Side-chain replacements in a nanobody against an HPt domain-containing protein

The target is a protein from Ruegeria profundi containing a histidine phosphotransfer (HPt) domain. The site addressed by the nanobody is helical and mixes hydrophobic with polar side chains. All structures and binding effects described here are computed predictions rather than measurements.

Target sequence: MADLPLDADIFDTLQDTMGEGFVEDLVNTFLEEAPGLIKEMKAAMVVGDADKFRRGAHSLKSNANVFGATDLAKQARQLELGGLNSDNGPQIEALEDRYAEASAALIEWRDG

Starting nanobody, numbered sequentially along the chain: EVQLVESGGGLVQAGGSLRLSCVASGITLDNGLQAWYRQPPGNERDWVATIFSRGEFYADSVKGRFTVSRDNAKNTLYLQMNSLEPEDTATYYCWDVNNQIWGQGTLVTVSS

Structure prediction before any mutation:
Amino acid sequence: MADLPLDADIFDTLQDTMGEGFVEDLVNTFLEEAPGLIKEMKAAMVVGDADKFRRGAHSLKSNANVFGATDLAKQARQLELGGLNSDNGPQIEALEDRYAEASAALIEWRDG
Amino acid sequence: EVQLVESGGGLVQAGGSLRLSCVASGITLDNGLQAWYRQPPGNERDWVATIFSRGEFYADSVKGRFTVSRDNAKNTLYLQMNSLEPEDTATYYCWDVNNQIWGQGTLVTVSS
């Protein structure tokens, strides 16, 4: 599969604006923190904390958009707007799949 | 309507401190990518500091003296400037990279 998890125009613009070395720093920050955001959303589901769930989704959406991880951002937006509901289990699984795709592409860019 | 409004600039003696604020309306700053830039009189706009998620990044010239932070509840970006030097004299701008929006600037004058 190609690097379709990242919008090339958005990602290239980020590099042109911030410099390739600095984008590596941003990628490292994202990779370190995004799993925690997903974990916080899962914990919020368990205790019924709708606000914490929405804030986690919003944060992940905002972070994904920086890199052009558009599919991840769309899934996070769906969770942000929809909030806690009976579909959250499958929605979180889809979010994790989109994160795995985006993170793999970012890691390949950084390390390749 | 989307805008960023800086405040907190003014005249301060060398060695002093100032805290700049950047209030966003029409967009949410929460965990996005924001930066402070400054433009010394008659010069180009220089990068000062960047915040992304929980990560903070600084130009060498301000590291250890300036701190960038964000209050998500107030939708406000801050720049705490300590140990100010005459070379810090500039108009300071906040920039939201996600939406490509600049503020109008706040003037900081540091007298020797």
């Amino acid at each position: 599969m190609a690097d379709l998890p990242l919008d090339a125009d958005i990602f290239d613009t980020l590099q042109d604006t911030m410099g390739e070395g600095f984008v590596e720093d941003l990628v490292n920050t994202f990779l370190e923190e995004a799993p925690g955001l997903i974990k916080e959303m899962k914990a919020a589901m368990v205790v019924g904390d709708a606000d914490k769930f929405r804030r986690g989704a919003h944060s992940l959406k905002s972070n994904a958009n920086v890199f052009g991880a558009t599919d991840l951002a769309k899934q996070a937006r769906q969770l942000e707007l929809g909030g806690l509901n009976s579909d959250n289990g499958p929605q979180i699984e889809a979010l994790e799949d989109r994160y795995a795709e985006a993170s793999a592409a970012l890691i390949e860019w950084r390390d390749g | 309507e989307v805008q960023l409004v800086e405040s907190g600039g003014g005249l301060v003696q060398a060695g002093g401190s100032l805290r700049l604020s950047c209030v966003a309306s029409g967009i949410t700053l929460d965990n996005g990518l924001q930066a402070w830039y400054r433009q010394p009189p008659g010069n180009e706009r220089d990068w000062v500091a960047t915040i992304f998620s929980r990560g903070e990044f600084y130009a060498d010239s301000v590291k250890g003296r300036f701190t960038v932070s964000r209050d998500n509840a107030k939708n406000t970006l801050y720049l705490q400037m300590n140990s100010l030097e005459p070379e810090d004299t500039a108009t300071y701008y906040c920039w939201d990279v996600n939406n490509q929006i600049w503020g109008q600037g706040t003037l900081v004058t540091v007298s020797s």

Initially, the binder's L33, W47, T50, F52 and F57 cover a largely hydrophobic target surface that includes F22, L26 and V66. Its T28, D30 and N31 lie against the target's H58 and S59.

The first candidate, R54L in CDR2, is predicted to diminish binding greatly. The arginine only grazes the target's E33, yet with leucine no reliable pose emerges. So marginal a contact does not explain the loss.

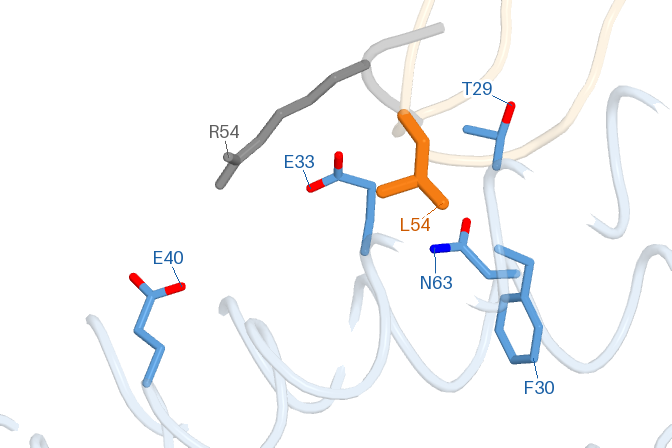
R54L near the target's T29, E33 and N63, with the old side chain gray, the new one orange and target residues blue. Dashes in these pictures mark polar contacts in a single prediction; the discussion ignores those that don't recur across predictions.

With F52Y in CDR2, the modelled interface deteriorates. Phenylalanine sits among the target's L26, T29, F30, N63, V66 and F67, whereas tyrosine meets only F22 and L26 in a shifted pose. The binder's D30 and N31 also lose hold of the target's H58 and S59. The hydroxyl probably suits this mostly nonpolar pocket poorly.

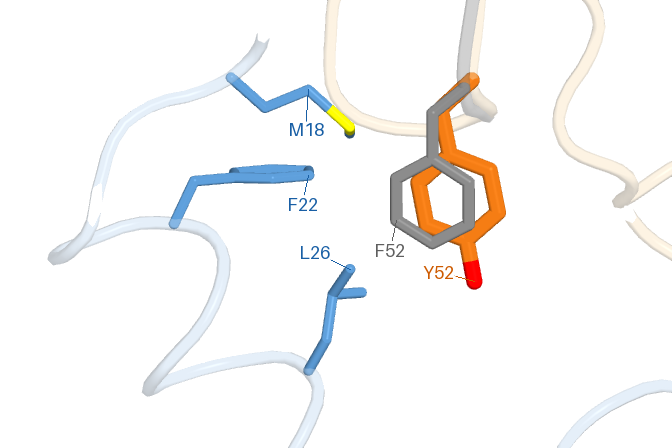
F52Y beside the target's M18, F22 and L26, with the old binder laid onto the new pose.

D30N/G32Y in CDR1 is predicted to diminish binding sharply. Previously, D30 rests on the target's H58 and G32 skims S62; afterwards the nanobody has no dependable placement. Tyrosine may crowd the loop, but the replacements cannot be separated.

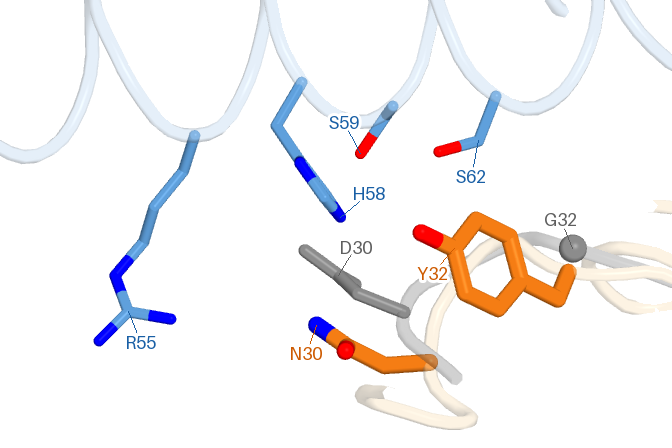
D30N/G32Y near the target's R55, H58, S59 and S62.

D30E leaves predicted binding about the same. The longer acid keeps both the charge and the contact with the target's H58, while the binder's F57 slips off L26. The starting nanobody remains the best design so far.

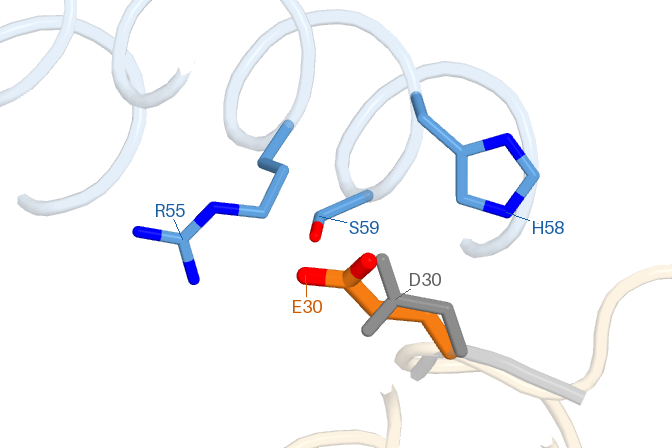
D30E beside the target's R55, H58 and S59.

Under L33I in CDR1, the modelled interface deteriorates severely. Leucine lies against the target's L26 and V66, but isoleucine yields no credible pose. As both are hydrophobic, branching next to the backbone may be the difficulty.

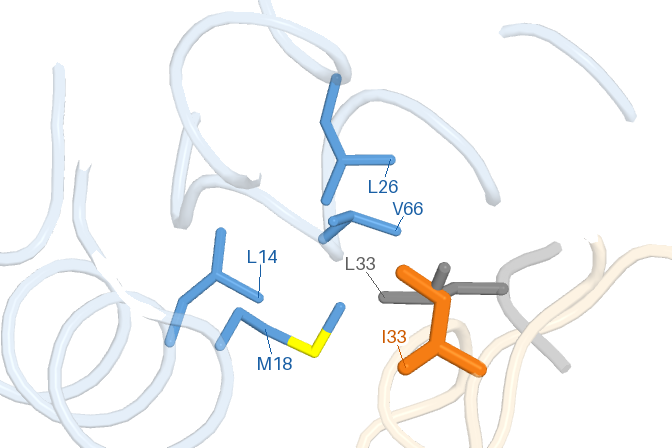
L33I near the target's M18, L26 and V66.

V97F in CDR3 is predicted to boost binding. Valine makes no lasting contact, while phenylalanine reaches the target's T13, L14 and V66. The larger ring plausibly buries nonpolar surface that valine leaves uncovered. This candidate becomes the best design so far.

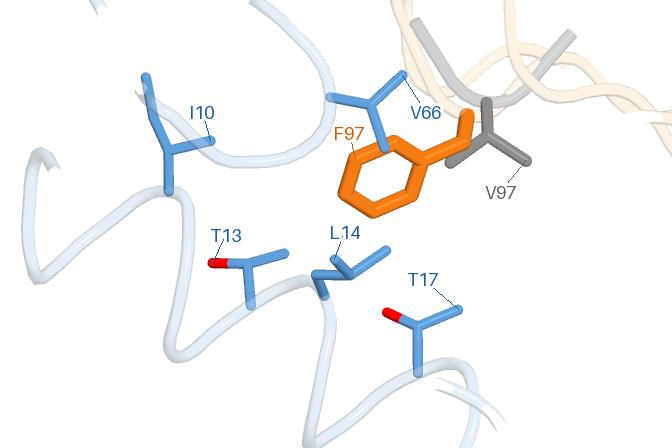
V97F beside the target's T13, L14 and V66.

Adding N31G in CDR1, the modelled interface improves. Asparagine touches and hydrogen-bonds to the target's S59; glycine instead bonds through its backbone to N63, including that residue's main chain. The binder's D30 trades packing against the target's H58 for hydrogen bonds to H58 and S59. Removing the side chain seems to let the loop settle against the helix, and N31G is carried forward with V97F.

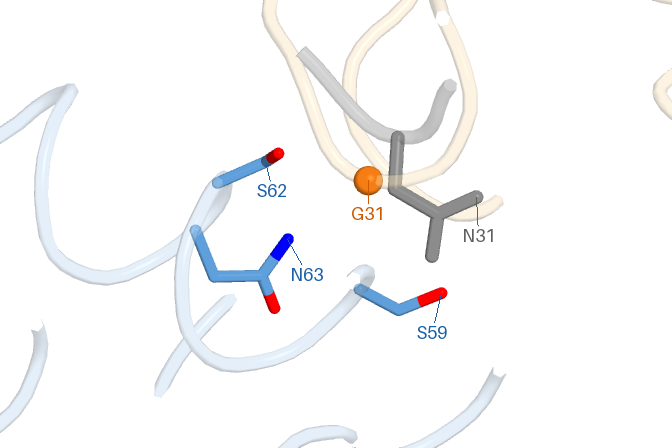
N31G beside the target's S59, S62 and N63.

S53G in CDR2 makes little difference to predicted binding and is not adopted. Serine's hydrogen bond to the target's E33 gives way to a faint contact, suggesting that this bond contributes little.

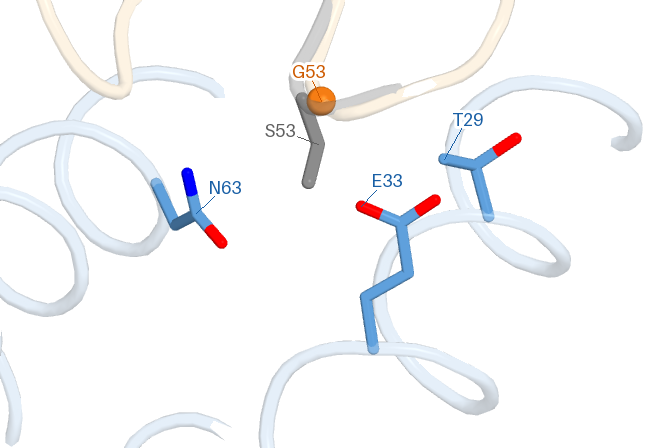
S53G near the target's T29, E33 and N63.

With T50V in CDR2, the modelled interface is about as good as before. Valine resembles threonine in shape and lies against the target's F22 just as it does, so the hydroxyl appears dispensable. CDR1 loses some hydrogen bonds and gains another, and threonine is retained.

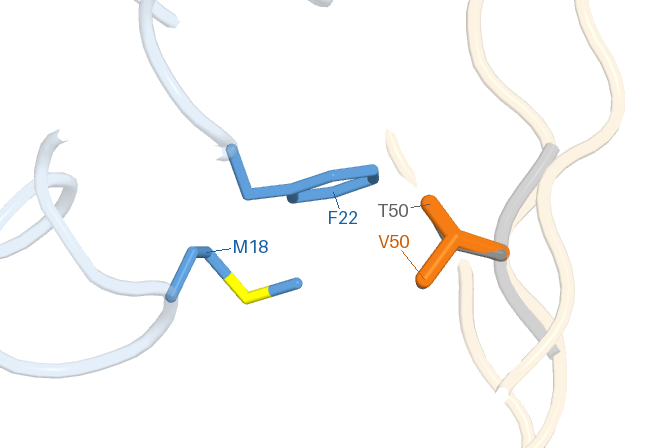
T50V beside the target's M18 and F22.

R54L, now on the N31G/V97F design, is predicted to diminish binding greatly. Here arginine lies against the target's E33 and bonds to it through the backbone; leucine keeps only the packing. The binder's D30 also loses its bond to S59, and F52 leaves T29. The cost may reflect this wider loosening more than any need for arginine itself.

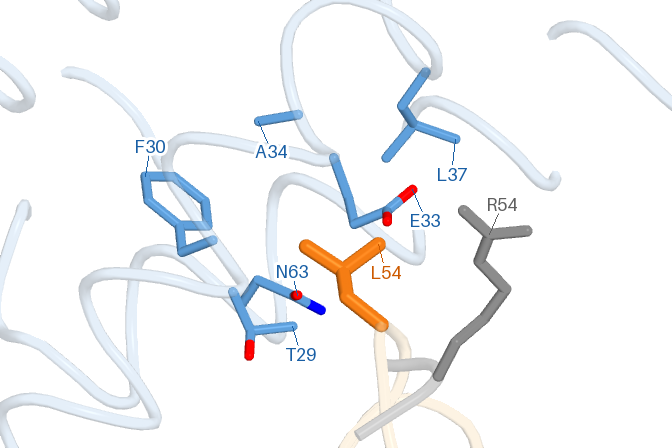
R54L near the target's T29, F30, E33 and N63.

The modelled interface deteriorates with G31A/F57I, which spans CDR1 and CDR2. Alanine touches the target's S59 but lacks glycine's bonds to N63, and neighbouring contacts rearrange. Isoleucine keeps the target's F22 and L26 but misses D25, which the ring reaches. Either replacement could be responsible.

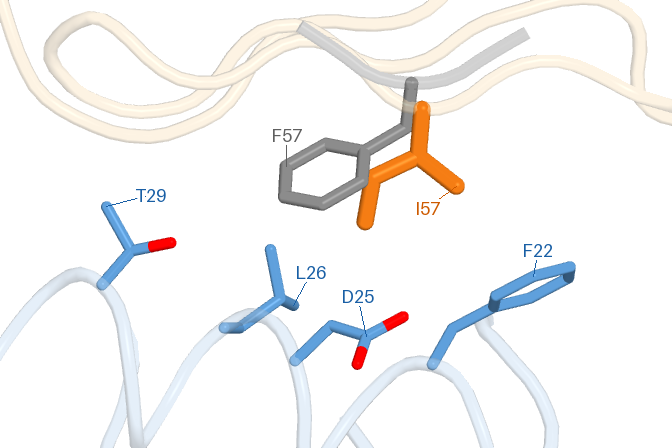
F57I beside the target's F22, D25, L26 and T29.

G55A in CDR2 leaves predicted binding essentially level. The added methyl turns a glancing contact with the target's T29 into packing, while the binder's R54 stops packing against E33. These changes may cancel, and glycine stays.

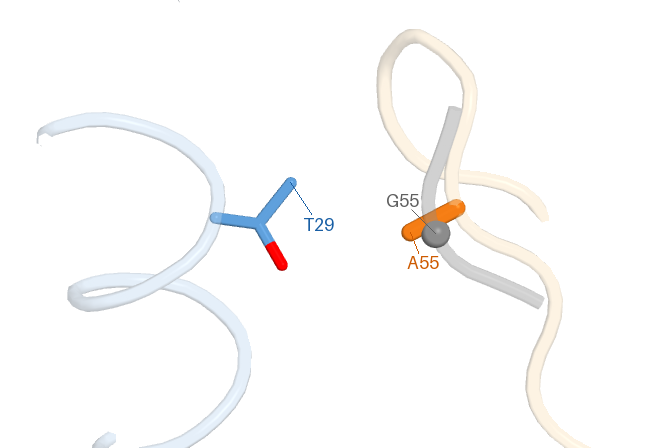
G55A beside the target's T29.

G32D/F97M is predicted to diminish binding markedly. Aspartate, like glycine, only brushes the target's S62 and V66, so it brings a charge with no evident partner. Methionine keeps the ring's contacts with the target's L14 and V66 but not T13, and the binder's D30 loses its backbone bond to S62. The share of each replacement is unknown.

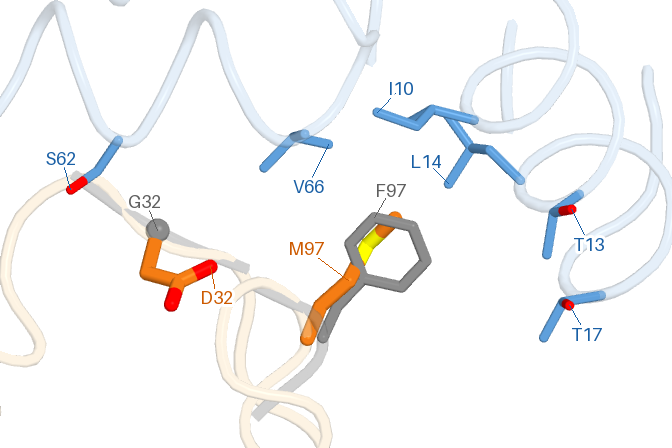
G32D/F97M near the target's T13, L14, S62 and V66.

For F57Y, the modelled interface neither improves nor deteriorates appreciably. The ring remains on the target's F22 and L26, exchanging contact with D25 for a hydrogen bond to T29. A hydroxyl appears tolerable here, but phenylalanine is kept.

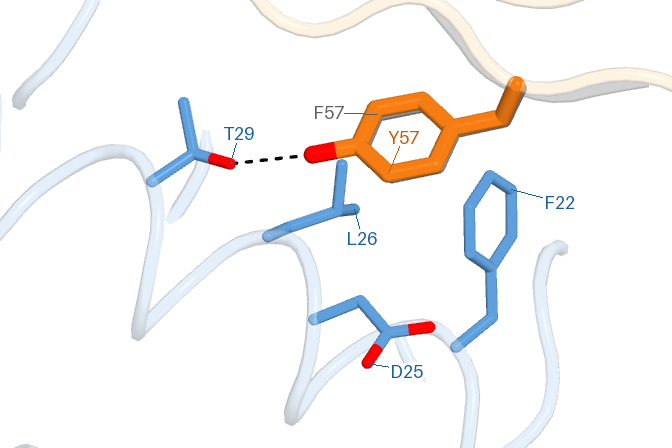
F57Y beside the target's F22, D25, L26 and T29.

With L33I/F52Y, the modelled interface deteriorates greatly. Isoleucine preserves leucine's contacts with the target's M18, L26 and V66, and tyrosine keeps the whole pocket while adding a bond to the backbone of N63. These local contacts do not explain the result, although the binder's D30 and G31 lose some backbone bonds as others form. Each replacement also fares poorly alone on the starting nanobody.

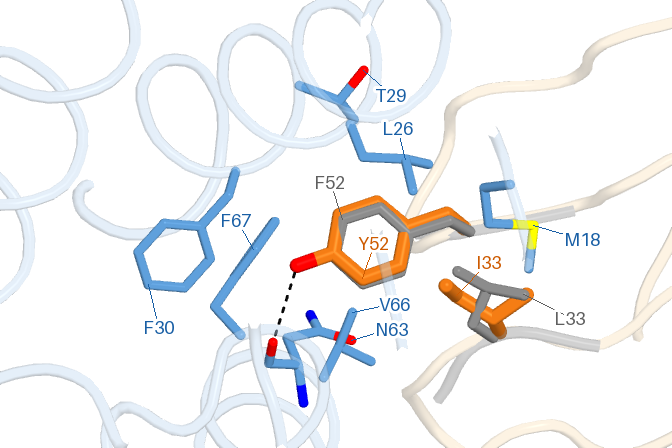
L33I/F52Y among the target's M18, L26, F30, N63, V66 and F67.

D30M/S53G is predicted to boost binding. Methionine gives up aspartate's bond to the target's S59 but keeps the backbone bonds to H58 and S62, and lies along R55 and H58. Glycine again forfeits serine's bond to the target's E33. Since S53G alone is neutral on the same design, methionine's added packing is the likelier cause. Both replacements enter the best design so far.

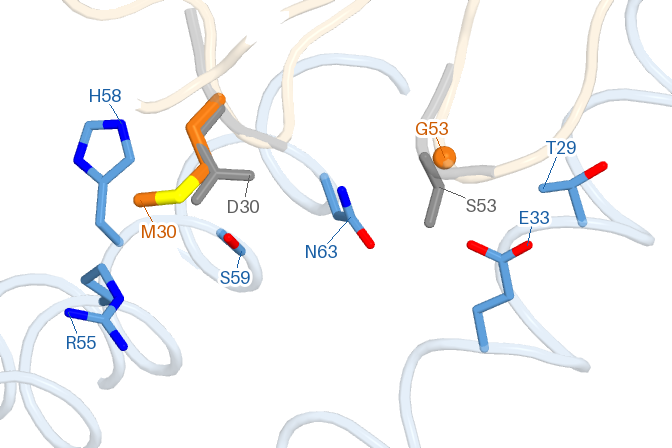
D30M/S53G near the target's E33, R55, H58 and S59.

G31N/L33Y is predicted to diminish binding. The restored asparagine touches the target's S59 in place of bonding to N63, and the binder's M30 loses its backbone bonds. Tyrosine adds the target's F22 to leucine's contacts, while the binder's W95 leaves T17. The result agrees with the earlier advantage of glycine, though tyrosine may contribute.

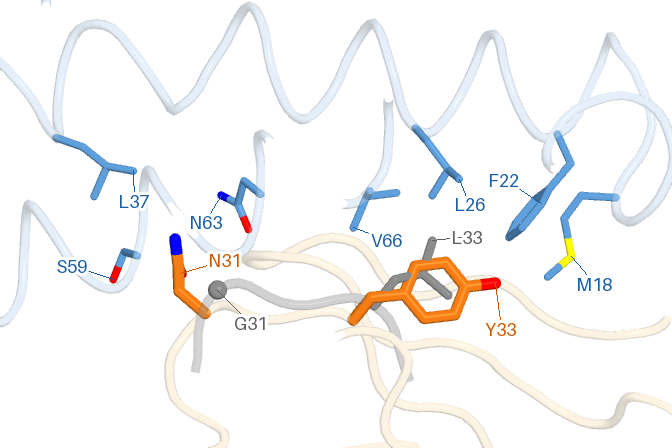
G31N/L33Y near the target's M18, F22, L26, S59, N63 and V66.

R54L, on the design carrying M30 and G53, leaves predicted binding roughly unchanged and is not adopted. Arginine here forms a salt bridge with the target's E33; leucine loses it but retains the packing and the backbone hydrogen bond. Keeping that bond, along with the contacts elsewhere, may be why the replacement is tolerated this time.

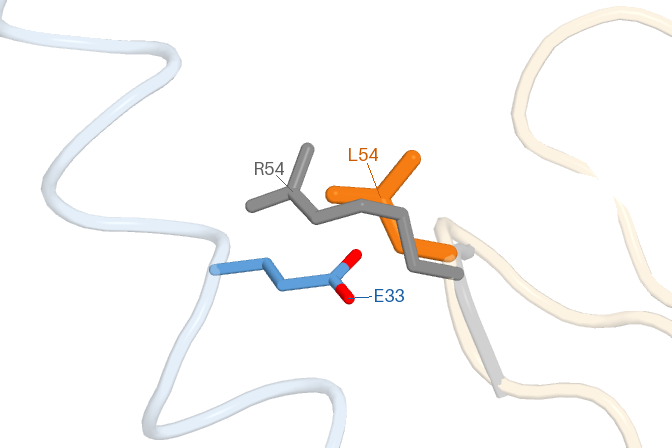
R54L beside the target's E33.

The best design overall carries D30M/N31G/S53G/V97F. Its modelled interface is confidently placed, and its predicted binding is far better than that of the starting nanobody.

Final sequence: EVQLVESGGGLVQAGGSLRLSCVASGITLMGGLQAWYRQPPGNERDWVATIFGRGEFYADSVKGRFTVSRDNAKNTLYLQMNSLEPEDTATYYCWDFNNQIWGQGTLVTVSS

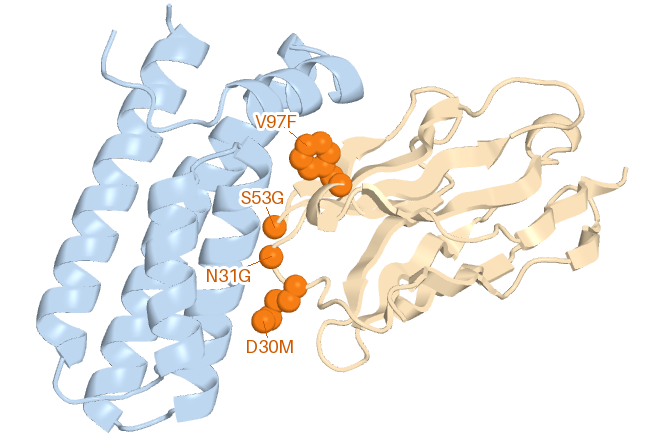
The final complex, with the target pale blue, the binder pale orange and side chains that differ from the start as orange spheres.

The predictions favor a hydrophobic centre, with the binder's F52 in the pocket lined by the target's L26, F30, V66 and F67, and its L33 against M18, L26 and V66. The binder's W47, T50 and F57 cover the target's F22, with valine tolerated at 50 and tyrosine at 57. In CDR3, a large nonpolar ring at 97 extends coverage to the target's T13 and L14, beside W95 on T17 and M18.

On the polar side, they favor glycine at binder position 31, allowing backbone bonds to the target's N63, and probably a long nonpolar side chain at 30 along R55 and H58. Near the target's E33, the binder's S53 is dispensable, while arginine is the safer choice at 54 because leucine is tolerated in only one setting. They argue against tyrosine at binder position 52, isoleucine at 33 and a side chain at 31. Bulk or charge at 32 also looks risky, although that evidence comes only from paired replacements.